# Fitting a minibinder to a blue-light sensor

A surface that mixes oily and charged groups poses a chemical problem: a binder must cover the oily parts while making up for the water it strips from the polar ones. Here that surface spans helices, strands and loops of a Paracoccus protein from the "sensors of blue light using FAD" family. The binder has 76 residues. All structures and binding outcomes below are computed, not measured.

Target sequence: MNAHSFVLYRSETSLTPKSDVTRAMIGCARRSNLEQSLTGFLHHDDGIFFHWLEGDGDNLSLTMERIGRDPRHRNLVTLASGPLPQRRFPDCPMGYSTQSDYSLLRWMADHAVTVREQSAYAMALLSFLEERAGTPGHCQTGSQPSRSIWRAKASM

Starting binder: MTIRFPKFGATVTLFDDDTLELRVRGRTVTVRLRDDEPPRIRVPANDPDEEPIVLRAMKVGAVVVIVLNDLAVVRL

Structure prediction before any mutation:
Amino acid sequence: MNAHSFVLYRSETSLTPKSDVTRAMIGCARRSNLEQSLTGFLHHDDGIFFHWLEGDGDNLSLTMERIGRDPRHRNLVTLASGPLPQRRFPDCPMGYSTQSDYSLLRWMADHAVTVREQSAYAMALLSFLEERAGTPGHCQTGSQPSRSIWRAKASM
Amino acid sequence: MTIRFPKFGATVTLFDDDTLELRVRGRTVTVRLRDDEPPRIRVPANDPDEEPIVLRAMKVGAVVVIVLNDLAVVRL
């Protein structure tokens, strides 16, 4: 019965962007998110994870407890959380981008982003993540096979 | 130019030669800004209940972005 909820957090990680270990983590997170009907986007930049997760409030809470205990990152800071009327990443079970795709600092410079408080930082970060999700290739593994399958079935 | 981050008791100064100076927690750290590789300064926590101070900065043409933890300043 609950409306959706969201959490936006940052954390520090020693994982290398796009390494085999990191890709395995993303794959596991994507499968778990599909099972829990969660969607979101992870940006991996300069040793930092920036992550938006959204979906059913109970499933999100359980997932955030698991994330908080994960030894692959530390110093987790929740930047924003709350109710969410509509999903922001509805077709993206686990999006992923890194600074080599587009760095957050470069984006802030390009858009003249100045923020003086955490809530404004969270809003700017969400805009950045939404742009990443709208760029082809960052949600592709979850979307591309599903779209092909659905279109083939619909045309039959 | 000088930018104050009162939340952290920090001051960042950008000099004309693209030298960036961070003053925080009784320390002074300097780096040079680069277009292709942003410098990063990490000042560790003195106590377990402090967070580290992480400054990241980049120059893109005439624009400078400076991020200190969750606060950001962009200058044209």

Each trial makes replacements in the best design so far and is compared with it.

## The binder's central strands and adjoining loop

What does Asp70→His/Val73→Ser do to recognition of the target? Predicted recognition suffers greatly. The binder's loop residue Asp70 forms a salt bridge with target Arg10 and rests against Leu79 and Tyr121. Histidine lies against the target's Gln118 and Tyr121 but loses the bridge. Position 73 only grazes the target either way, so the lost charge is the likelier cause.

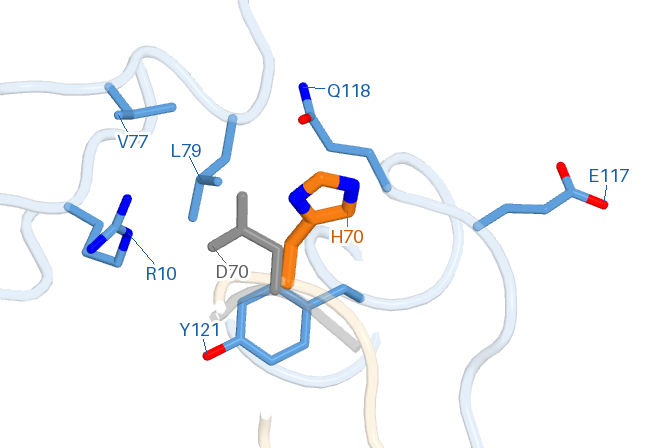
Asp70→His near target Arg10, Leu79 and Tyr121, with the old side chain gray, the new one orange and target residues blue. Only one of the repeated predictions is pictured each time, with dashes for its possible hydrogen bonds; the text counts only contacts that most of the models share.

Would Arg56→Ile/Ala72→Val hurt the binder's grip? Yes, the predicted grip is far weaker, and no reliable bound arrangement emerges. Binder Arg56 normally lies across the target's Asp46, Ile48 and Leu105, while Ala72 touches target Met108 and pairs its backbone with Val115. Isoleucine lacks arginine's reach and charge, and valine adds bulk; either could be responsible.

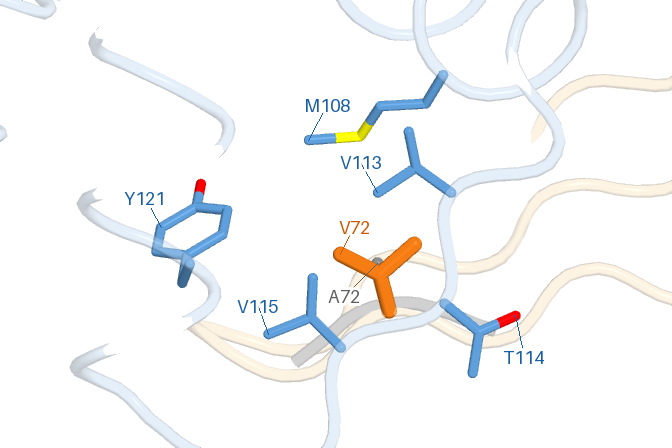
Ala72→Val beside target Met108, Val113 and Val115.

Does Arg56→Met/Val67→Ala impair binding? Yes, predicted binding is severely impaired, again without a dependable placement. Both original side chains, on neighbouring binder strands, cover the target's helical Leu105. Methionine is long but uncharged and alanine is small, so the pair may sacrifice both attraction to nearby acids and oily cover.

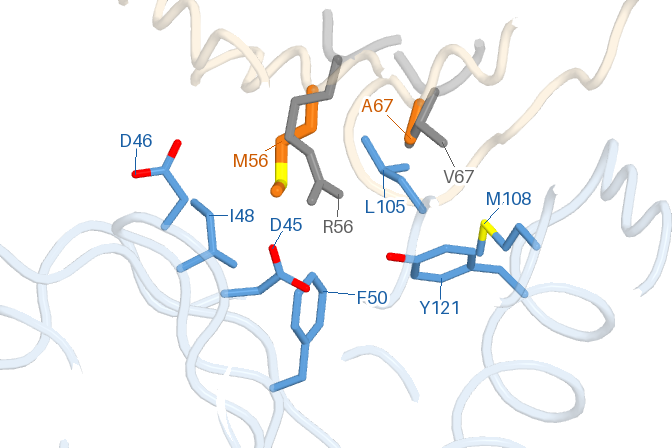
Arg56→Met/Val67→Ala near target Asp45, Asp46, Ile48 and Leu105.

## Along the target's loop and the neighbouring rim

How does Arg4→Thr/Leu71→Asn affect recognition? Predicted recognition improves, and both replacements are carried forward. Arg4, on the binder's first strand, has no lasting contact, whereas Thr4 makes a backbone hydrogen bond to target Arg116. Leu71 lies against the target's Arg116 and Glu117, and Asn71 stays against Arg116. Removing a positive charge and an oily group may suit this polar loop, though their contributions cannot be separated.

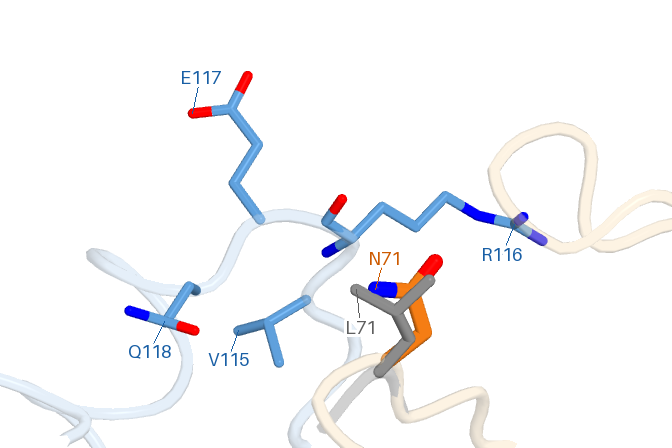
Leu71→Asn beside target Arg116, Glu117 and Gln118.

Would Arg56→Tyr/Val74→Phe loosen the binder's hold? Yes, the modelled hold is much weaker. Tyr56 keeps only target Ile48 among the arginine's partners. Val74 sits against the target's Ala109, Ala112 and Val113 and makes a backbone hydrogen bond to Thr114; Phe74 gives these up to lean on Arg116. Binder Thr4 also loses its hydrogen bond. The rings seem to fit poorly here.

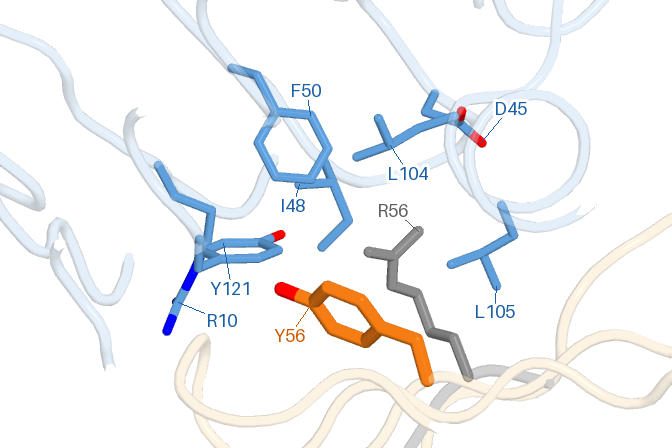
Arg56→Tyr near target Asp45, Ile48 and Leu105.

Does Thr4→Ile/Ala72→Val impair binding? No, predicted binding is about the same, and the variant is not adopted. Ile4 preserves the hydrogen bond to target Arg116, which evidently needs no threonine hydroxyl. Val72 keeps alanine's contacts and adds packing against the target's Val115 and Tyr121, without a net gain. Its tolerance here points to Arg56→Ile in the earlier pairing, although the background has since changed.

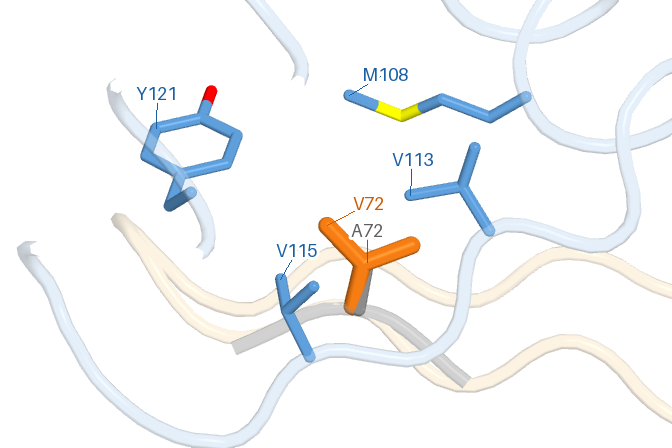
Ala72→Val among target Met108, Val113, Val115 and Tyr121.

What happens to recognition with Pro38→Ser/Glu51→Ser? It looks essentially unchanged in the prediction, so the best design so far stays. In the binder's loops, position 38 goes from resting on target Leu105 to skimming it, and position 51 loses its salt bridge to target Arg10. Binder Asp70 picks up a bridge to that arginine, perhaps compensating.

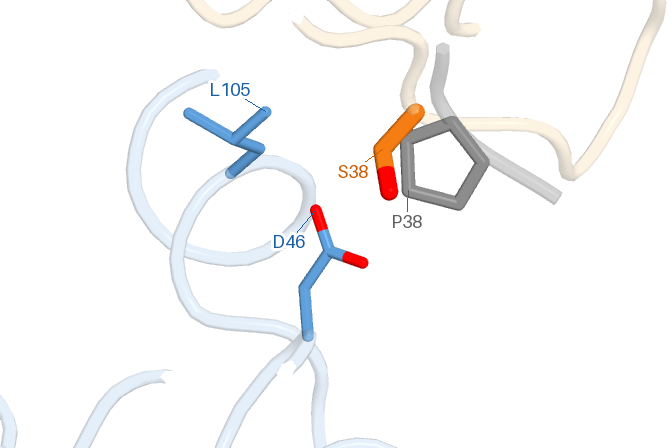
Pro38→Ser near target Asp46 and Leu105.

Would Ala72→Asp hurt the grip? No, it is predicted to improve it, and Asp72 is carried forward. The new side chain forms a salt bridge with target Arg116. Alanine's old contacts pass to binder Val73, which now pairs its backbone with target Val115 and nestles against Met108, Val113, Val115 and Tyr121. The strand appears to slide by one residue, offering an acid to the arginine and a valine to the oily patch. Binder Asp70 also bridges to target Arg10, while Glu51 lets go of it.

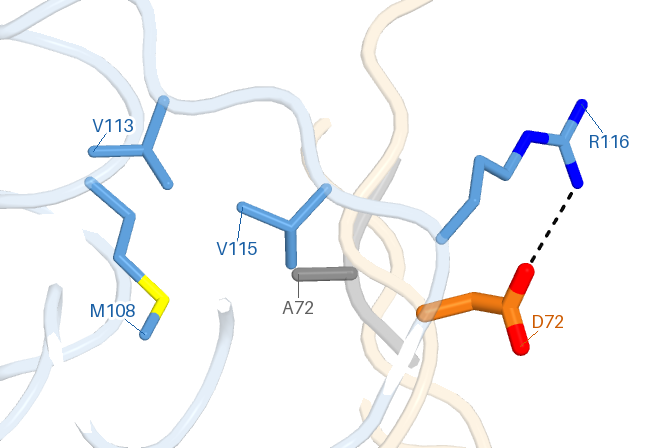
Ala72→Asp near target Met108, Val115 and Arg116.

Does Ala57→Val/Val73→Phe impair binding? Yes, predicted binding falls sharply, with no trustworthy complex. Binder Ala57 merely brushes target Leu105, but Val73 now occupies the patch beside target Met108 and Tyr121. A phenyl ring may overfill that space, though extra bulk at 57 could also disturb its strand.

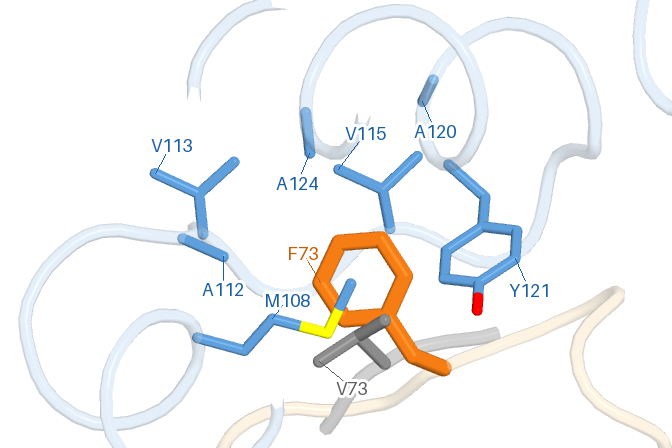
Val73→Phe among target Met108, Val113, Val115 and Tyr121.

## The polar rim and nearby positions

How does recognition respond to Phe5→Asp/Val67→Leu? It is predicted to suffer badly. Leu67 touches the same target residues as valine, Leu105 and Tyr121, but binder Asp70 loses its hydrogen bond to that tyrosine. Position 5 loses only a glancing contact with target Arg116. These changes hardly explain so large a drop; replacing an aromatic strand residue with an acid might destabilise the binder itself.

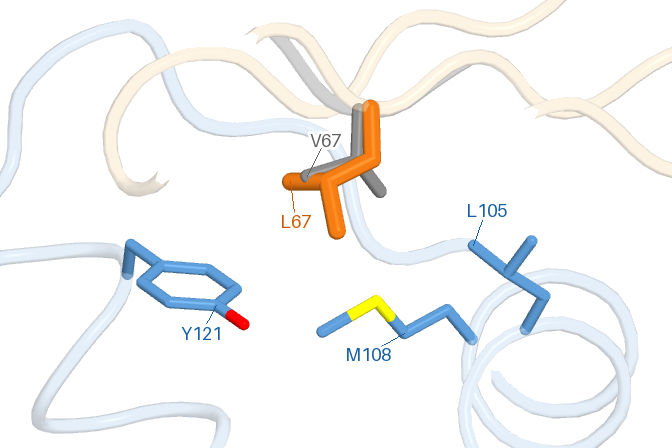
Val67→Leu beside target Leu105, Met108 and Tyr121.

Would Arg42→Lys/Asp72→Asn weaken the hold? Yes, the computed hold is far weaker. Lys42 preserves the salt bridge to target Glu12. Asn72 still touches target Arg116 but cannot form a salt bridge, and binder Thr4 and Asn71 lose their hydrogen bonds to that residue. The missing negative charge is the stronger suspect, although the lysine may contribute.

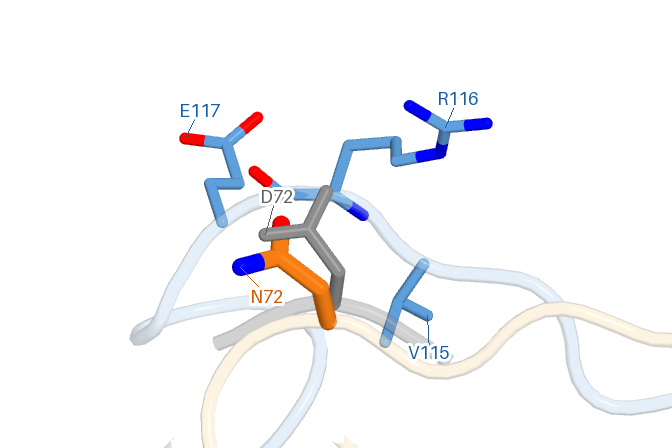
Asp72→Asn beside target Val115, Arg116 and Glu117.

Does Arg27→Gln impair binding? No, predicted binding is left intact, with no gain to carry forward. Neither side chain at this binder strand position makes a persistent contact with the target, which probably explains why its charge matters little.

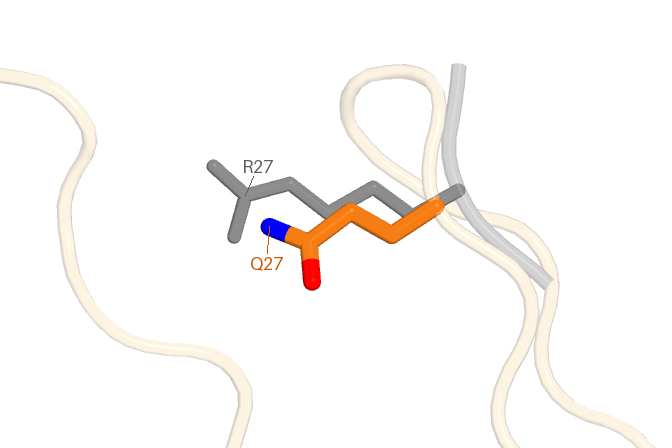
Arg27→Gln, with no target residue close enough to be drawn.

What is the effect of Asp70→Ser on recognition? Predicted recognition suffers greatly. Aspartate bridges to target Arg10, hydrogen-bonds to Tyr121 and touches Leu79. Serine manages a neutral hydrogen bond to the arginine and still touches the tyrosine, while binder Glu51 takes over the salt bridge. Since this replacement comes alone, it shows that the predictions depend on Asp70, probably for its charge and reach together, as the histidine variant suggested.

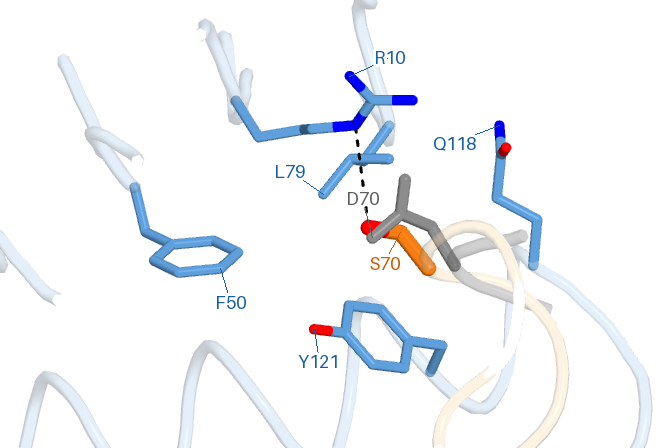
Asp70→Ser near target Arg10, Leu79 and Tyr121.

Would Phe5→Leu/Arg40→Lys hurt the grip? Yes, it is expected to weaken binding. Lys40 reproduces arginine's salt bridge and hydrogen bond to target Asp46. Leu5 no longer brushes target Arg116, and binder Thr4 and Asn71 lose their hydrogen bonds there, although Lys7 gains one. Phe5 may help position this edge of the binder, but it is not tested alone.

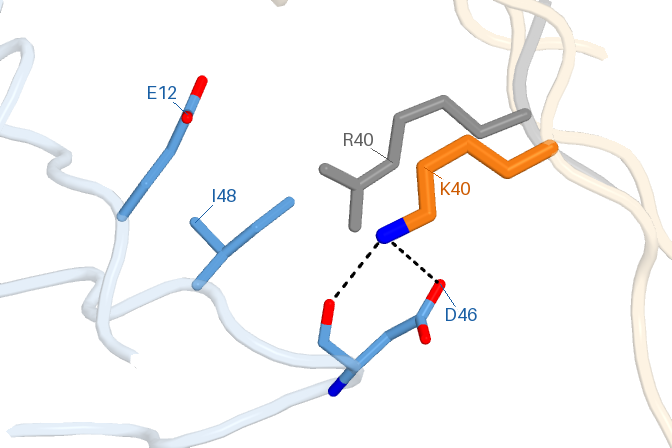
Arg40→Lys near target Glu12, Asp46 and Ile48.

## The helix face and its surroundings

Does Asp36→Phe/Ala57→Met impair binding? Yes, predicted binding is greatly impaired, and the binder finds no convincing position. Its loop residue Asp36 normally forms a salt bridge with Arg106 on the target's helix, which phenylalanine cannot do. Methionine also enlarges position 57, as valine did earlier, so crowding there remains possible.

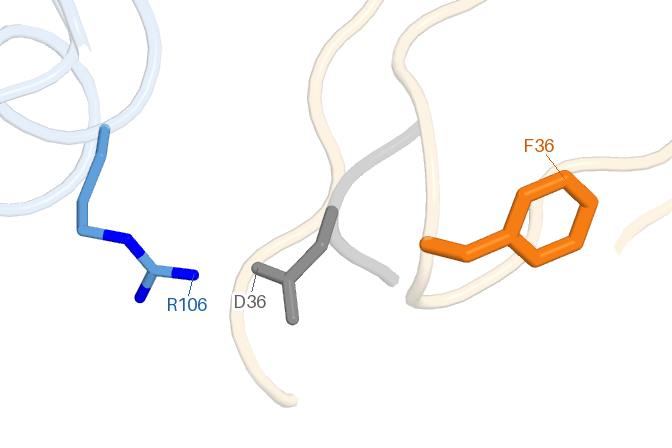
Asp36→Phe near target Arg106, with the variant laid onto the earlier design's pose.

What does Val65→Ile/Arg75→Lys do to recognition? Predicted recognition drops steeply, leaving the bound geometry uncertain. Binder Val65 sits against target Ala109, and Arg75 against target Ala112. Both replacements are chemically mild, but a close fit to the helix may leave no room for another methyl group, or lysine may poorly mimic arginine's flat tip.

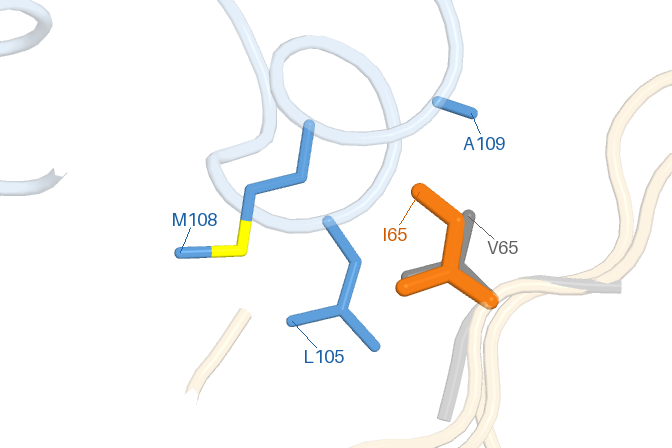
Val65→Ile near target Leu105, Met108 and Ala109, with the variant laid onto the earlier design's pose.

Would Ile3→Val/Pro39→Ala loosen the hold? No, the modelled hold improves, and both replacements are kept. Binder position 3 only grazes target Arg116 before and after, and position 39 has no stable contact in either form. The contacts do not explain the gain, which may arise within the binder's own strands.

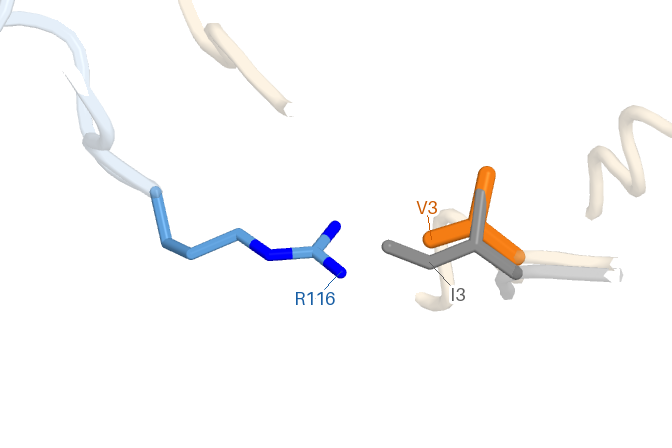
Ile3→Val near target Arg116.

Does Asp70→Ile/Val73→Phe impair binding? Yes, predicted binding is far worse, and no credible complex forms. Isoleucine cannot supply aspartate's salt bridge to target Arg10 or its hydrogen bond to Tyr121. Phenylalanine again puts a ring where valine fits against target Met108 and Val115. Either change could suffice.

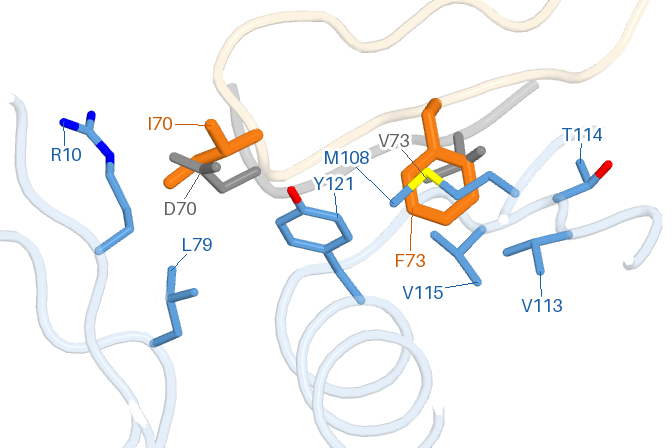
Asp70→Ile/Val73→Phe near target Arg10, Met108, Val115 and Tyr121.

## The whole interface

The best design overall carries Ile3→Val/Arg4→Thr/Pro39→Ala/Leu71→Asn/Ala72→Asp. It is predicted to bind far better than the starting design, and its interface is modelled with confidence.

Final binder: MTVTFPKFGATVTLFDDDTLELRVRGRTVTVRLRDDEPARIRVPANDPDEEPIVLRAMKVGAVVVIVLNDNDVVRL

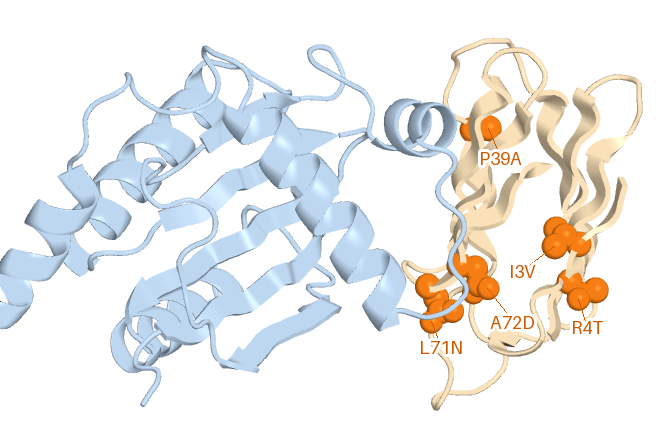
The final complex, with the target pale blue, the binder pale orange and side chains that differ from the start as orange spheres.

## What this target wants

The predictions favor an oily centre surrounded by matched charges. Binder Met58, Val60, Val65 and Val67 cover the target's helix around Leu105 and Ala109. Val73 fills the patch by target Met108 and Tyr121 while pairing its backbone with Val115.

The best-supported charges, each examined through a lone replacement, are binder Asp70 facing target Arg10 and Asp72 facing target Arg116. Beside them, polar Asn71 hydrogen-bonds to the target's loop backbone, and position 4 accepts threonine or isoleucine. Elsewhere, the favored design pairs its Arg56, Arg40 and Arg42 with target Asp45, Asp46 and Glu12 respectively, and its Asp36 with target Arg106.

The predictions argue against neutralising Asp70 or Asp72. They also discourage replacing Arg56 or Phe5 and adding bulk at binder positions 57, 65, 67, 73 or 74, though that evidence comes from paired replacements. Positions 27, 38 and 51 appear more forgiving.